A binder for this competence protein from Actinomycetes faces a mixed surface. Small alanines and other nonpolar residues lie along its helices among aspartates and glutamates, with a loop segment nearby. How can a nanobody cover the nonpolar patches while giving the acidic groups suitable partners? All structures and binding outcomes here come from computer prediction, with no laboratory measurement behind them.

Target: MTHLSEALAHTADAAEALTVDLVDAVTTRGWRVATAESLTGGNVATVLSAAPGATSWFVGSVVSYSPEVKFGLLDVPRGPVVSAECAAQMARRTGELLGAELALALTGVGGPAPDEGEPAGTVWFAVAHPDGVRTVREVFDGDPPQVLTTAVARGLEILTAVAAHGPDAPVGHT

Starting nanobody: DVQLQESGGGLVQAGGSLRLSCAASGSIDDFFLMGWWRQAPGKEREFVARILGSGSTYLADSVKGRFTISIDSAENTLALQMNRLKPEDTAVYYCFAAGFDAYWGQGTQVTVSS

This is the structural model for those sequences.
């Protein structure tokens, strides 16, 4: 069992703490949420499904770990997958496919080696929202499990900001 | 392993203030989330406040406007400033931190007399 899975799985209170703002924003609007994951391997979905009342607002996730799933299922144009364009398409298509007003996508380089000319720790986030799509690029420090854990938390933070305030919301920077 | 140690609890009159601190044995910059939960006698533990690595804070409705959560990087501590305390705030307050692993402190008692 990896330390990442242990931290997320054993801390239902962490899931609540990470999602309280999101739950408030989406339930007030009657919105549903979907996710499209790559490097995080379903861990964002794990946190969301453990959140209070998830059955009413969380519809599901596409784990497009391999590029072929991105190109085929999510209609990402063939080419680099660590990019704003790939993240944006992952988010838009997943929202359409699953019937969600909000969709968070993550694609990146967990490491330890770089990929596509991007340093280890590079993650592109996208949130599809009725008013547009927000993309954010971050480069996280740490080994692959640390990058994955930080990406989960940061993705939820970005999703929450966009849910509450729209695609132009300030999201801060790490 | 990281150890979390709460301090600052005690007895205070209604309307008073207390500041709780949570010291970590490792760098608190390694956590993506830190927060406070509380448990009153005979009740389930409930969420109070949390702060993310980004600095984003959220507080439970029952304490909004009265409590403030913060990180003091120089002291390597998480803090909960509690103002205008009410008898219903009486509980054991627990520090929580999540990174690779999740850690709970041992708790500190806060008692608010009417």
């Amino acid at each position: 069992m990896t330390h990442l899975s242990e931290a997320l799985a054993h801390t239902a209170d962490a899931a609540e703490a990470l999602t309280v703002d999101l739950v408030d924003a989406v339930t007030t609007r009657g919105w549903r949420v979907a996710t499209a994951e790559s490097l995080t391997g379903g861990n964002v979905a794990t946190v969301l499904s453990a959140a209070p009342g998830a059955t009413s607002w969380f519809v599901g996730s596409v784990v497009s770990y391999s590029p072929e799933v991105k190109f085929g299922l999510l209609d990402v144009p063939r080419g680099p997958v660590v990019s704003a364009e790939c993240a944006a398409q992952m988010a838009r298509r997943t929202g359409e496919l699953l019937g969600a007003e909000l969709a968070l996508a993550l694609t990146g380089v967990g490491g330890p080696a770089p990929d596509e000319g991007e340093p280890a720790g590079t993650v592109w986030f996208a949130v599809a929202h009725p008013d547009g799509v927000r993309t954010v690029r971050e480069v996280f420090d740490g080994d692959p499990p640390q990058v994955l854990t930080t990406a989960v938390a940061r993705g939820l933070e970005i999703l929450t900001a966009v849910a509450a305030h729209g695609p132009d919301a300030p999201v801060g920077h790490t | 392993d990281v150890q979390l140690q709460e301090s600052g609890g005690g007895l205070v009159q209604a309307g008073g203030s207390l500041r709780l601190s949570c010291a970590a044995s490792g760098s608190i910059d390694d956590f993506f989330l830190m927060g406070w939960w509380r448990q009153a006698p005979g009740k389930e533990r409930e969420f109070v406040a949390r702060i993310l690595g980004s600095g984003s804070t959220y507080l439970a409705d029952s304490v909004k406007g009265r409590f403030t959560i913060s990180i003091d990087s120089a002291e390597n501590t998480l803090a909960l400033q509690m103002n205008r305390l009410k008898p219903e705030d009486t509980a054991v307050y627990y520090c929580f931190a999540a990174g690779f692993d999740a850690y709970w402190g041992q708790g500190t008692q806060v008692t608010v007399s009417s």

Numbering runs sequentially along each chain, without an antibody scheme. Every mutation is in the nanobody, and each step is compared with the template, the best design so far.

## Step 1

Problem: What does F32L/R50H, in CDR1 and CDR2, do to the starting design?

Solution: Predicted binding is weaker. F32 lies against target L18, T149 and A153, while R50 forms a salt bridge with target D21 and a hydrogen bond to the A17 backbone. The variant has no reliable placement. Shorter, mostly neutral histidine probably cannot replace arginine, though neither mutation is tested alone.

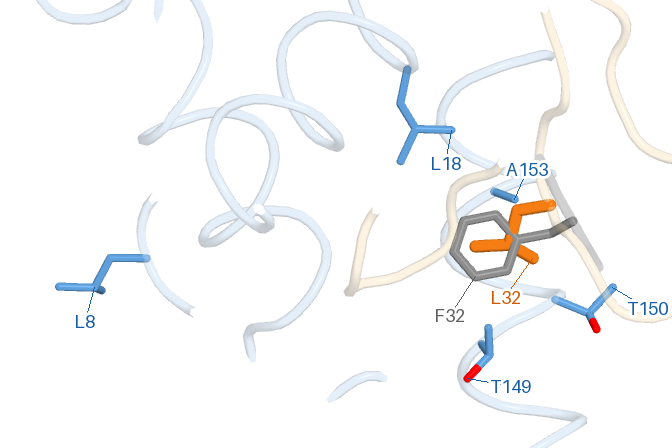
F32L near target L18, T149 and A153, with the old side chain gray, the new one orange and target residues blue. Dashes in these pictures mark polar contacts in a single prediction; the discussion ignores those that don't recur across predictions.

## Step 2

Problem: How does F32V/L33W/D101N, spanning CDR1 and CDR3, fare?

Solution: The predicted effect is negative. Besides changing F32, it replaces L33, which touches target A17 and L18, and D101, which hydrogen-bonds to target H3 but sits near the like-charged E6. No dependable complex emerges. Tryptophan may crowd the helix, outweighing any relief of charge repulsion.

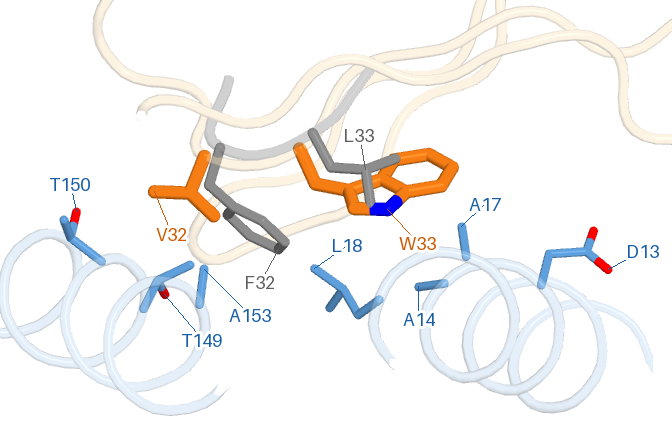
L33W and F32V beside target A14, A17, L18 and T149.

## Step 3

Problem: L33F/T57H/F100R alters all three CDRs. What follows?

Solution: A predicted loss follows, and the binding geometry becomes uncertain. T57 has no lasting contact to give up, but L33 covers target A17 and L18, and F100 meets target H3 and P145. Extra bulk at 33 or charge at 100 could be responsible.

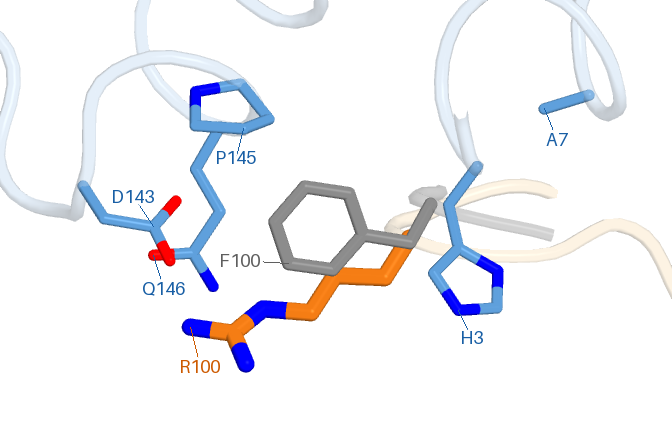
F100R near target H3, D143 and P145, with the variant laid onto the template's pose.

## Step 4

Problem: What comes of S54P/Y58S in CDR2 together with A102P in CDR3, as S54P/Y58S/A102P?

Solution: Binding is predicted to weaken. In the template, S54 hydrogen-bonds to target E157, Y58 covers V20 and D21, and A102 touches T11. The variant cannot be placed with confidence, perhaps because it removes a hydroxyl and a ring while constraining two loops with proline.

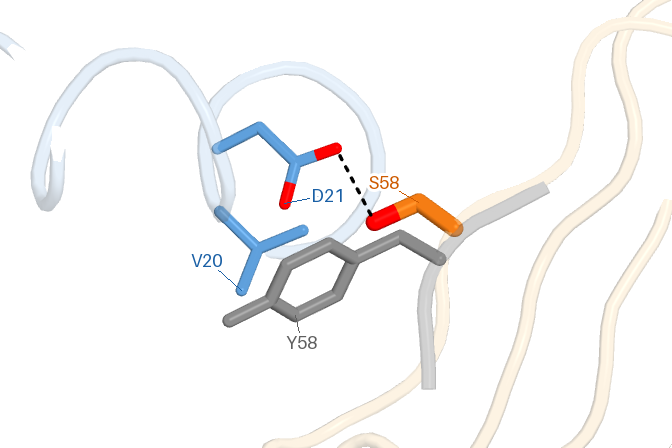
Y58S beside target V20 and D21.

## Step 5

Problem: Does G99F/D101S/A102R, all in CDR3, help or hurt?

Solution: It brings a predicted loss. G99 only grazes target T149, D101 bonds to H3, and A102 rests against T11. With no trustworthy new pose, one can only infer that two large side chains may be hard to accommodate.

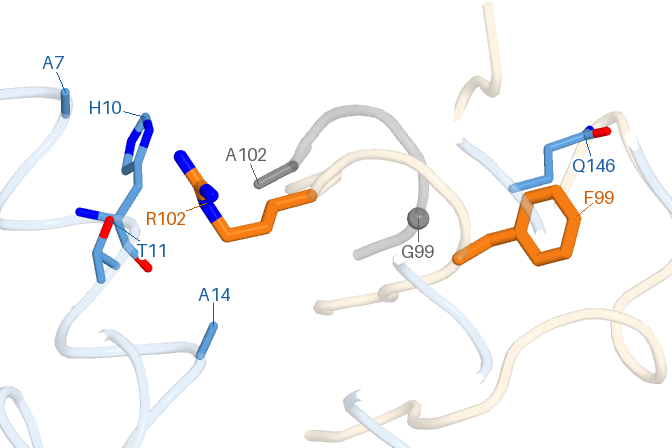
A102R and G99F near target H10, T11, A14 and Q146.

## Step 6

Problem: What is the effect of S54G/Y58I in CDR2?

Solution: The predicted effect is negative, with no well-defined complex. Glycine cannot keep serine's side-chain bond to target E157, and branched isoleucine may cover V20 and D21 less well than tyrosine's flat ring. Either could matter.

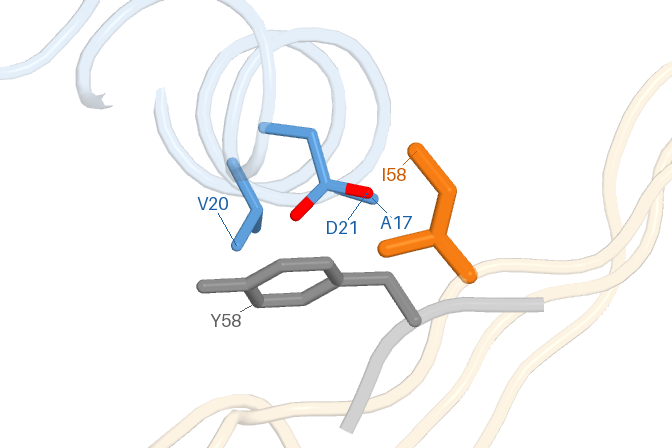
Y58I near target A17, V20 and D21.

## Step 7

Problem: How does G99H/A102V in CDR3 compare with the template?

Solution: Predicted binding is stronger, and this becomes the template. H99 brushes target Q146 as well as T149, while position 102 trades T11 for light contact with H10 and A14. Target A14 also passes from nanobody F96 to L33. These faint changes do not clearly explain the gain.

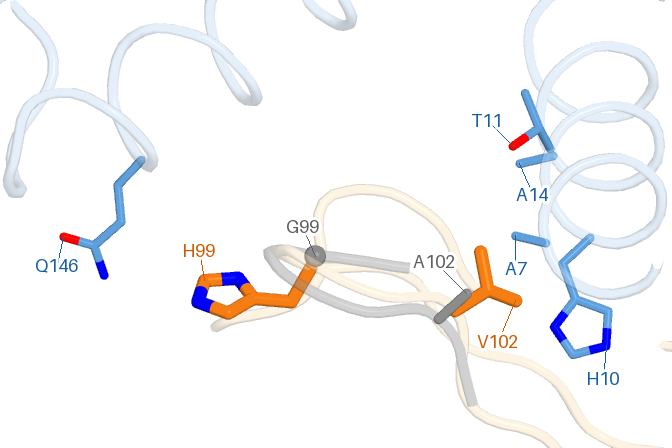
A102V and G99H near target H10, T11, A14 and Q146.

## Step 8

Problem: What happens with Y58L alone, in CDR2?

Solution: The predicted loss is large. In this template Y58 both covers target V20 and D21 and hydrogen-bonds to D24. With leucine, no reliable arrangement remains. This single mutation suggests that nonpolar bulk cannot substitute for the ring and its hydroxyl.

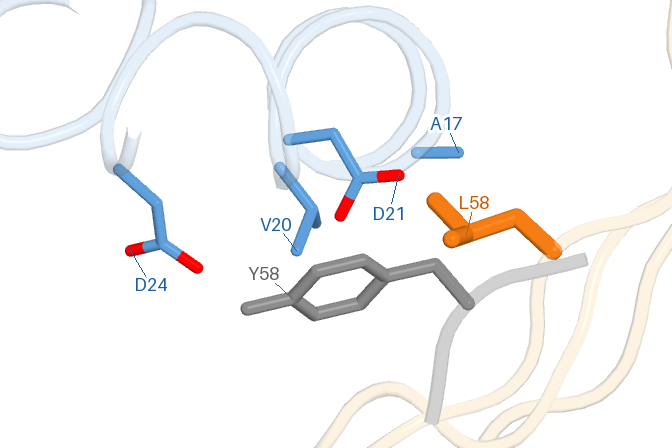
Y58L beside target V20, D21 and D24.

## Step 9

Problem: S54R/Y58W enlarges two CDR2 residues. What results?

Solution: Predicted binding is much weaker, and the placement is uncertain. Arginine might suit target E157 by charge, but it is far longer than the serine bonded there. Tryptophan stays aromatic yet lacks tyrosine's hydroxyl for target D24. Both may fit poorly.

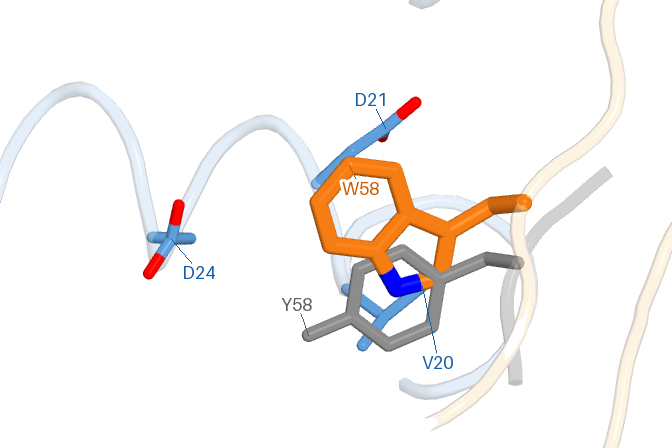
Y58W beside target V20, D21 and D24.

## Step 10

Problem: What does F96M, at the base of CDR3, do?

Solution: It gives a predicted gain and is carried forward. F96 lies against target A17, whereas M96 only skims A14, and framework W104 gains a hydrogen bond to target H10. Flexible methionine may let its neighbors settle better against the helix.

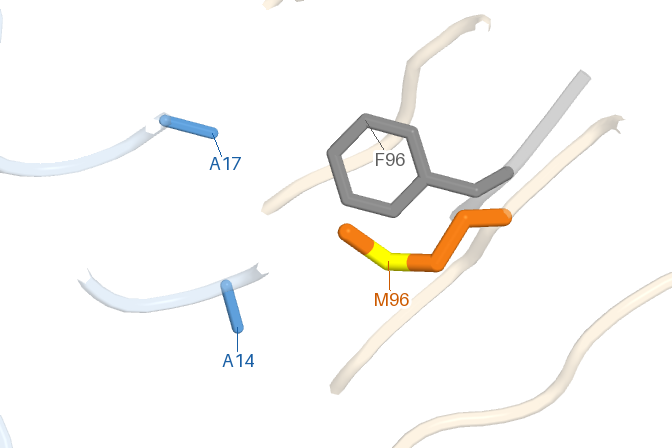
F96M near target A14 and A17.

## Step 11

Problem: F32A/F100P removes aromatic rings from CDR1 and CDR3. How does it fare?

Solution: Predicted binding is much stronger, making this the new template. A32 keeps target T149 but releases L18 and A153. P100 retains phenylalanine's contacts with P145, Q146 and T149 and adds a backbone hydrogen bond to T149. Nanobody H99 now bonds to target Q146, and D101 bonds to S5 and touches E6, while V102 and W104 leave H10. Smaller side chains and a stiffer CDR3 may allow a closer fit, but the two mutations cannot be credited separately.

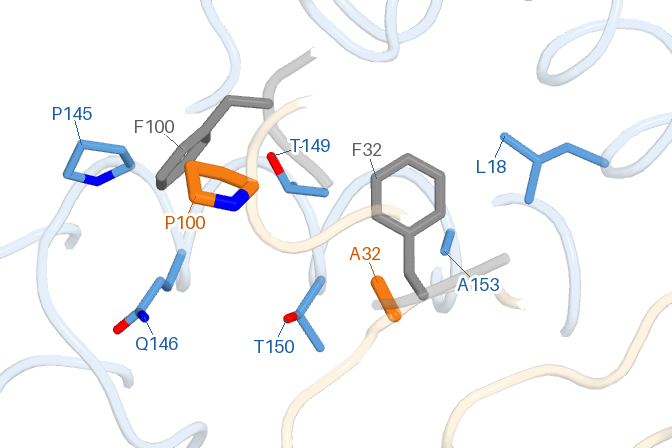
F100P and F32A near target L18, P145, Q146, T149 and A153.

## Step 12

Problem: What is the outcome of V102Y/Y103S at the end of CDR3?

Solution: A large predicted loss results. V102 now touches target L8 and T11 and shares a backbone hydrogen bond with E6, while Y103 meets H3 and S5. The variant has no dependable pose. Moving the ring one position earlier may crowd one spot and vacate the other.

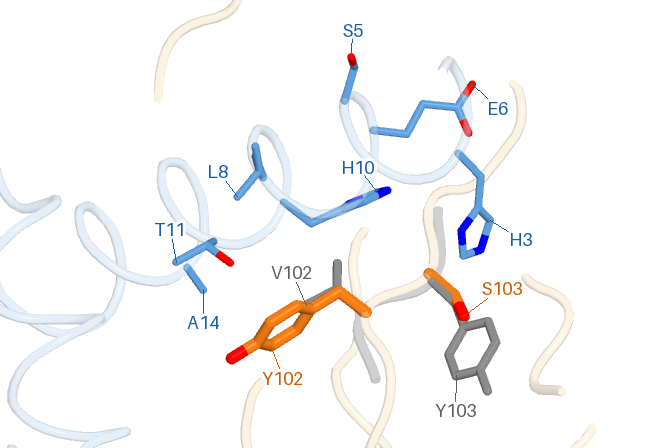
V102Y and Y103S near target H3, S5, E6, L8 and T11.

## Step 13

Problem: What does L33Y/D101K/V102N, in CDR1 and CDR3, achieve?

Solution: The predicted effect is strongly negative, leaving the geometry unresolved. L33 covers target A14, A17 and L18, D101 bonds to S5, and V102 touches L8 and T11. Lysine could attract target E6, but placing polar groups on two nonpolar contacts may cost more.

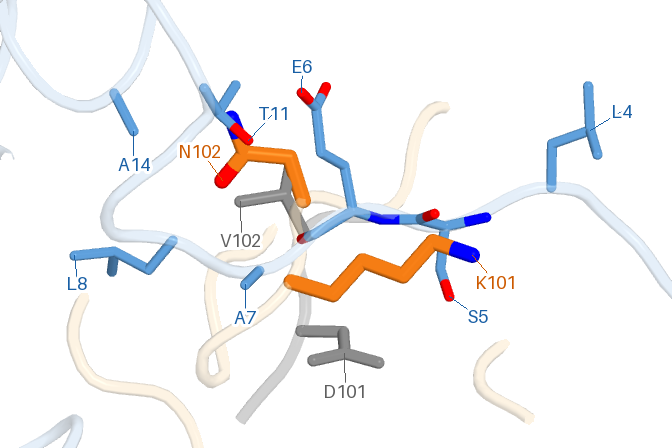
V102N and D101K near target S5, E6, L8 and T11, with the variant laid onto the template's pose.

## Step 14

Problem: D29S/D30S removes two negative charges from CDR1. What follows?

Solution: Predicted binding is far weaker. Neither position has a steady target contact before or after, yet P100 loses target Q146 and D101 loses its S5 hydrogen bond and E6 contact. Direct contacts do not explain this, although an indirect effect on loop shape is possible.

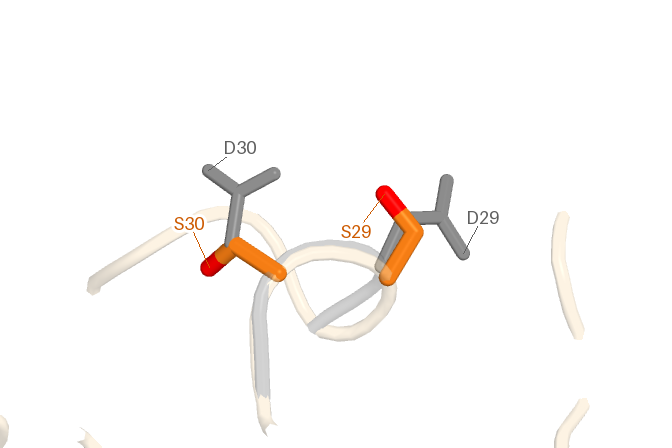
D30S and D29S, with no target residue close enough to be drawn.

## Step 15

Problem: How does S56R/H99F/P100V, in CDR2 and CDR3, perform?

Solution: It suffers a large predicted loss and cannot be reliably positioned. S56 only grazes target E157, but H99 bonds to Q146, and P100 fits against P145, Q146 and T149. Phenylalanine cannot make histidine's bond, and valine may loosen the loop. Arginine's share is unknown.

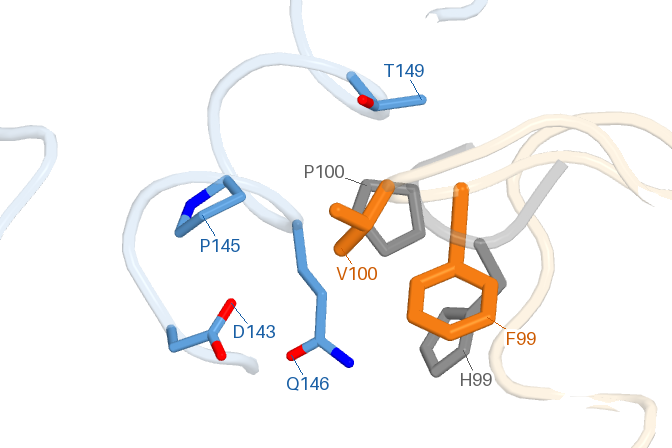
P100V and H99F near target P145, Q146 and T149, with the variant laid onto the template's pose.

## Step 16

Problem: D29S/S56N/H99G changes each CDR. What is the result?

Solution: The predicted effect is positive, and all three mutations enter the template. N56 turns a glancing contact with target E157 into a close one with a hydrogen bond. G99 gives up the Q146 bond, but A98 now touches target L8 and P100 forms a backbone bond with it. D101 loses its S5 bond and E6 contact, and Y103 leaves S5. Glycine may let CDR3 turn toward L8, though no mutation is isolated. S29 still makes no steady contact, and its presence here suggests that step 14's loss involves D30S.

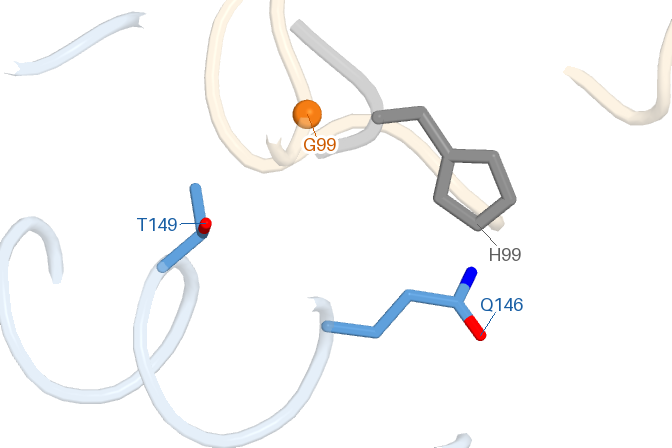
H99G near target Q146 and T149.

## Step 17

Problem: What do the conservative changes L52M/Y58F/V102T, in CDR2 and CDR3, do?

Solution: Predicted binding is weaker. Position 52 shifts from target E157 to L18 and A153. F58 still covers V20 and D21 but cannot bond to D24. T102 exchanges L8, T11 and the E6 backbone bond for H10. N56 also sits less closely against E157, and P100 loses its L8 bond. The lost hydrogen bonds plausibly contribute.

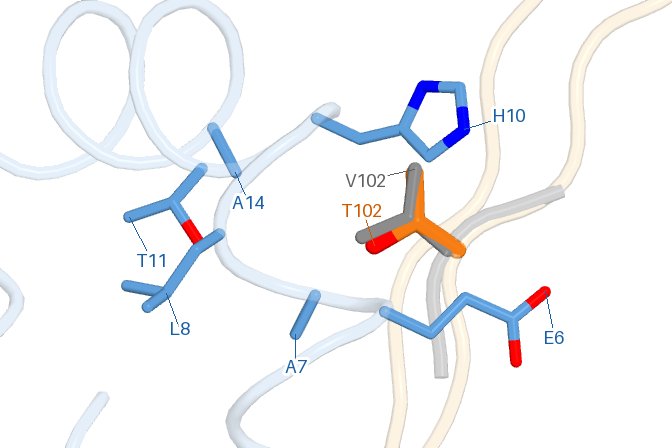
V102T near target E6, L8, H10 and T11.

## Step 18

Problem: What is the effect of D101S/V102N in CDR3?

Solution: The result is a predicted loss. Position 101 releases target S5, and N102 merely brushes E6, H10 and A14 in place of valine's firmer contacts. A98 and P100 both lose L8, and N56 loosens against E157. As in step 17, a polar residue at 102 accompanies a poorer hold on the target loop, though other mutations are present both times.

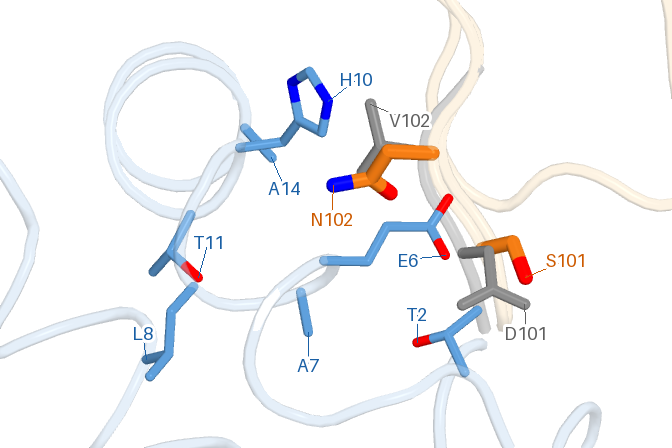
V102N and D101S near target E6, L8, H10, T11 and A14.

## What this target wants

The best design is the template from step 16, carrying D29S/F32A/S56N/F96M/F100P/A102V. Its interface is confidently modelled, and its predicted binding is much stronger than that of the start.

Final nanobody: DVQLQESGGGLVQAGGSLRLSCAASGSISDFALMGWWRQAPGKEREFVARILGSGNTYLADSVKGRFTISIDSAENTLALQMNRLKPEDTAVYYCMAAGPDVYWGQGTQVTVSS

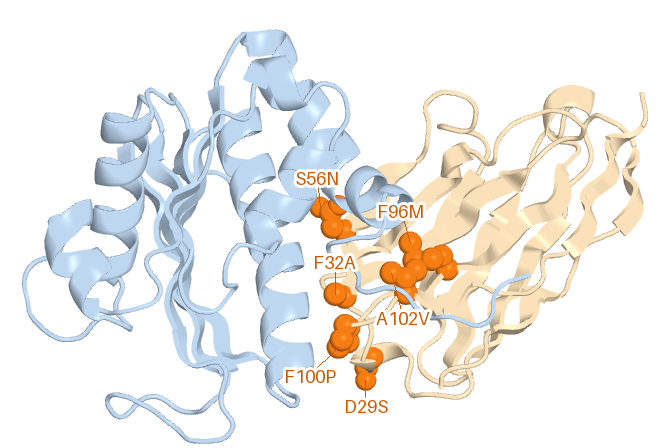
The whole final complex, with the target pale blue, the nanobody pale orange and side chains that differ from the start as orange spheres.

The predictions favor nonpolar cover over target A14, A17 and L18, supplied by nanobody L33, W37, F47 and M96, with polar partners for the surrounding acids. R45 and R50 pair with target D13 and D21, while S54 and N56 bond to E157 beside L52. Tyrosine at 58 both covers V20 and reaches D24. Several of these preferences rest on contacts alone, since W37, R45 and F47 are never varied.

In CDR3, the predictions favor flexible methionine at 96, proline at 100 against target P145 and Q146, and valine at 102 against L8 and T11. Backbone bonds from 100 and 102 hold the target's loop. The best design also has small residues at 32 and 99.

They disfavor replacing Y58, most clearly with leucine. With less certainty, because these mutations come in groups, they disfavor aromatic residues at 33, phenylalanine at 99, polar or bulky residues at 102, and replacing D101 or removing both CDR1 aspartates.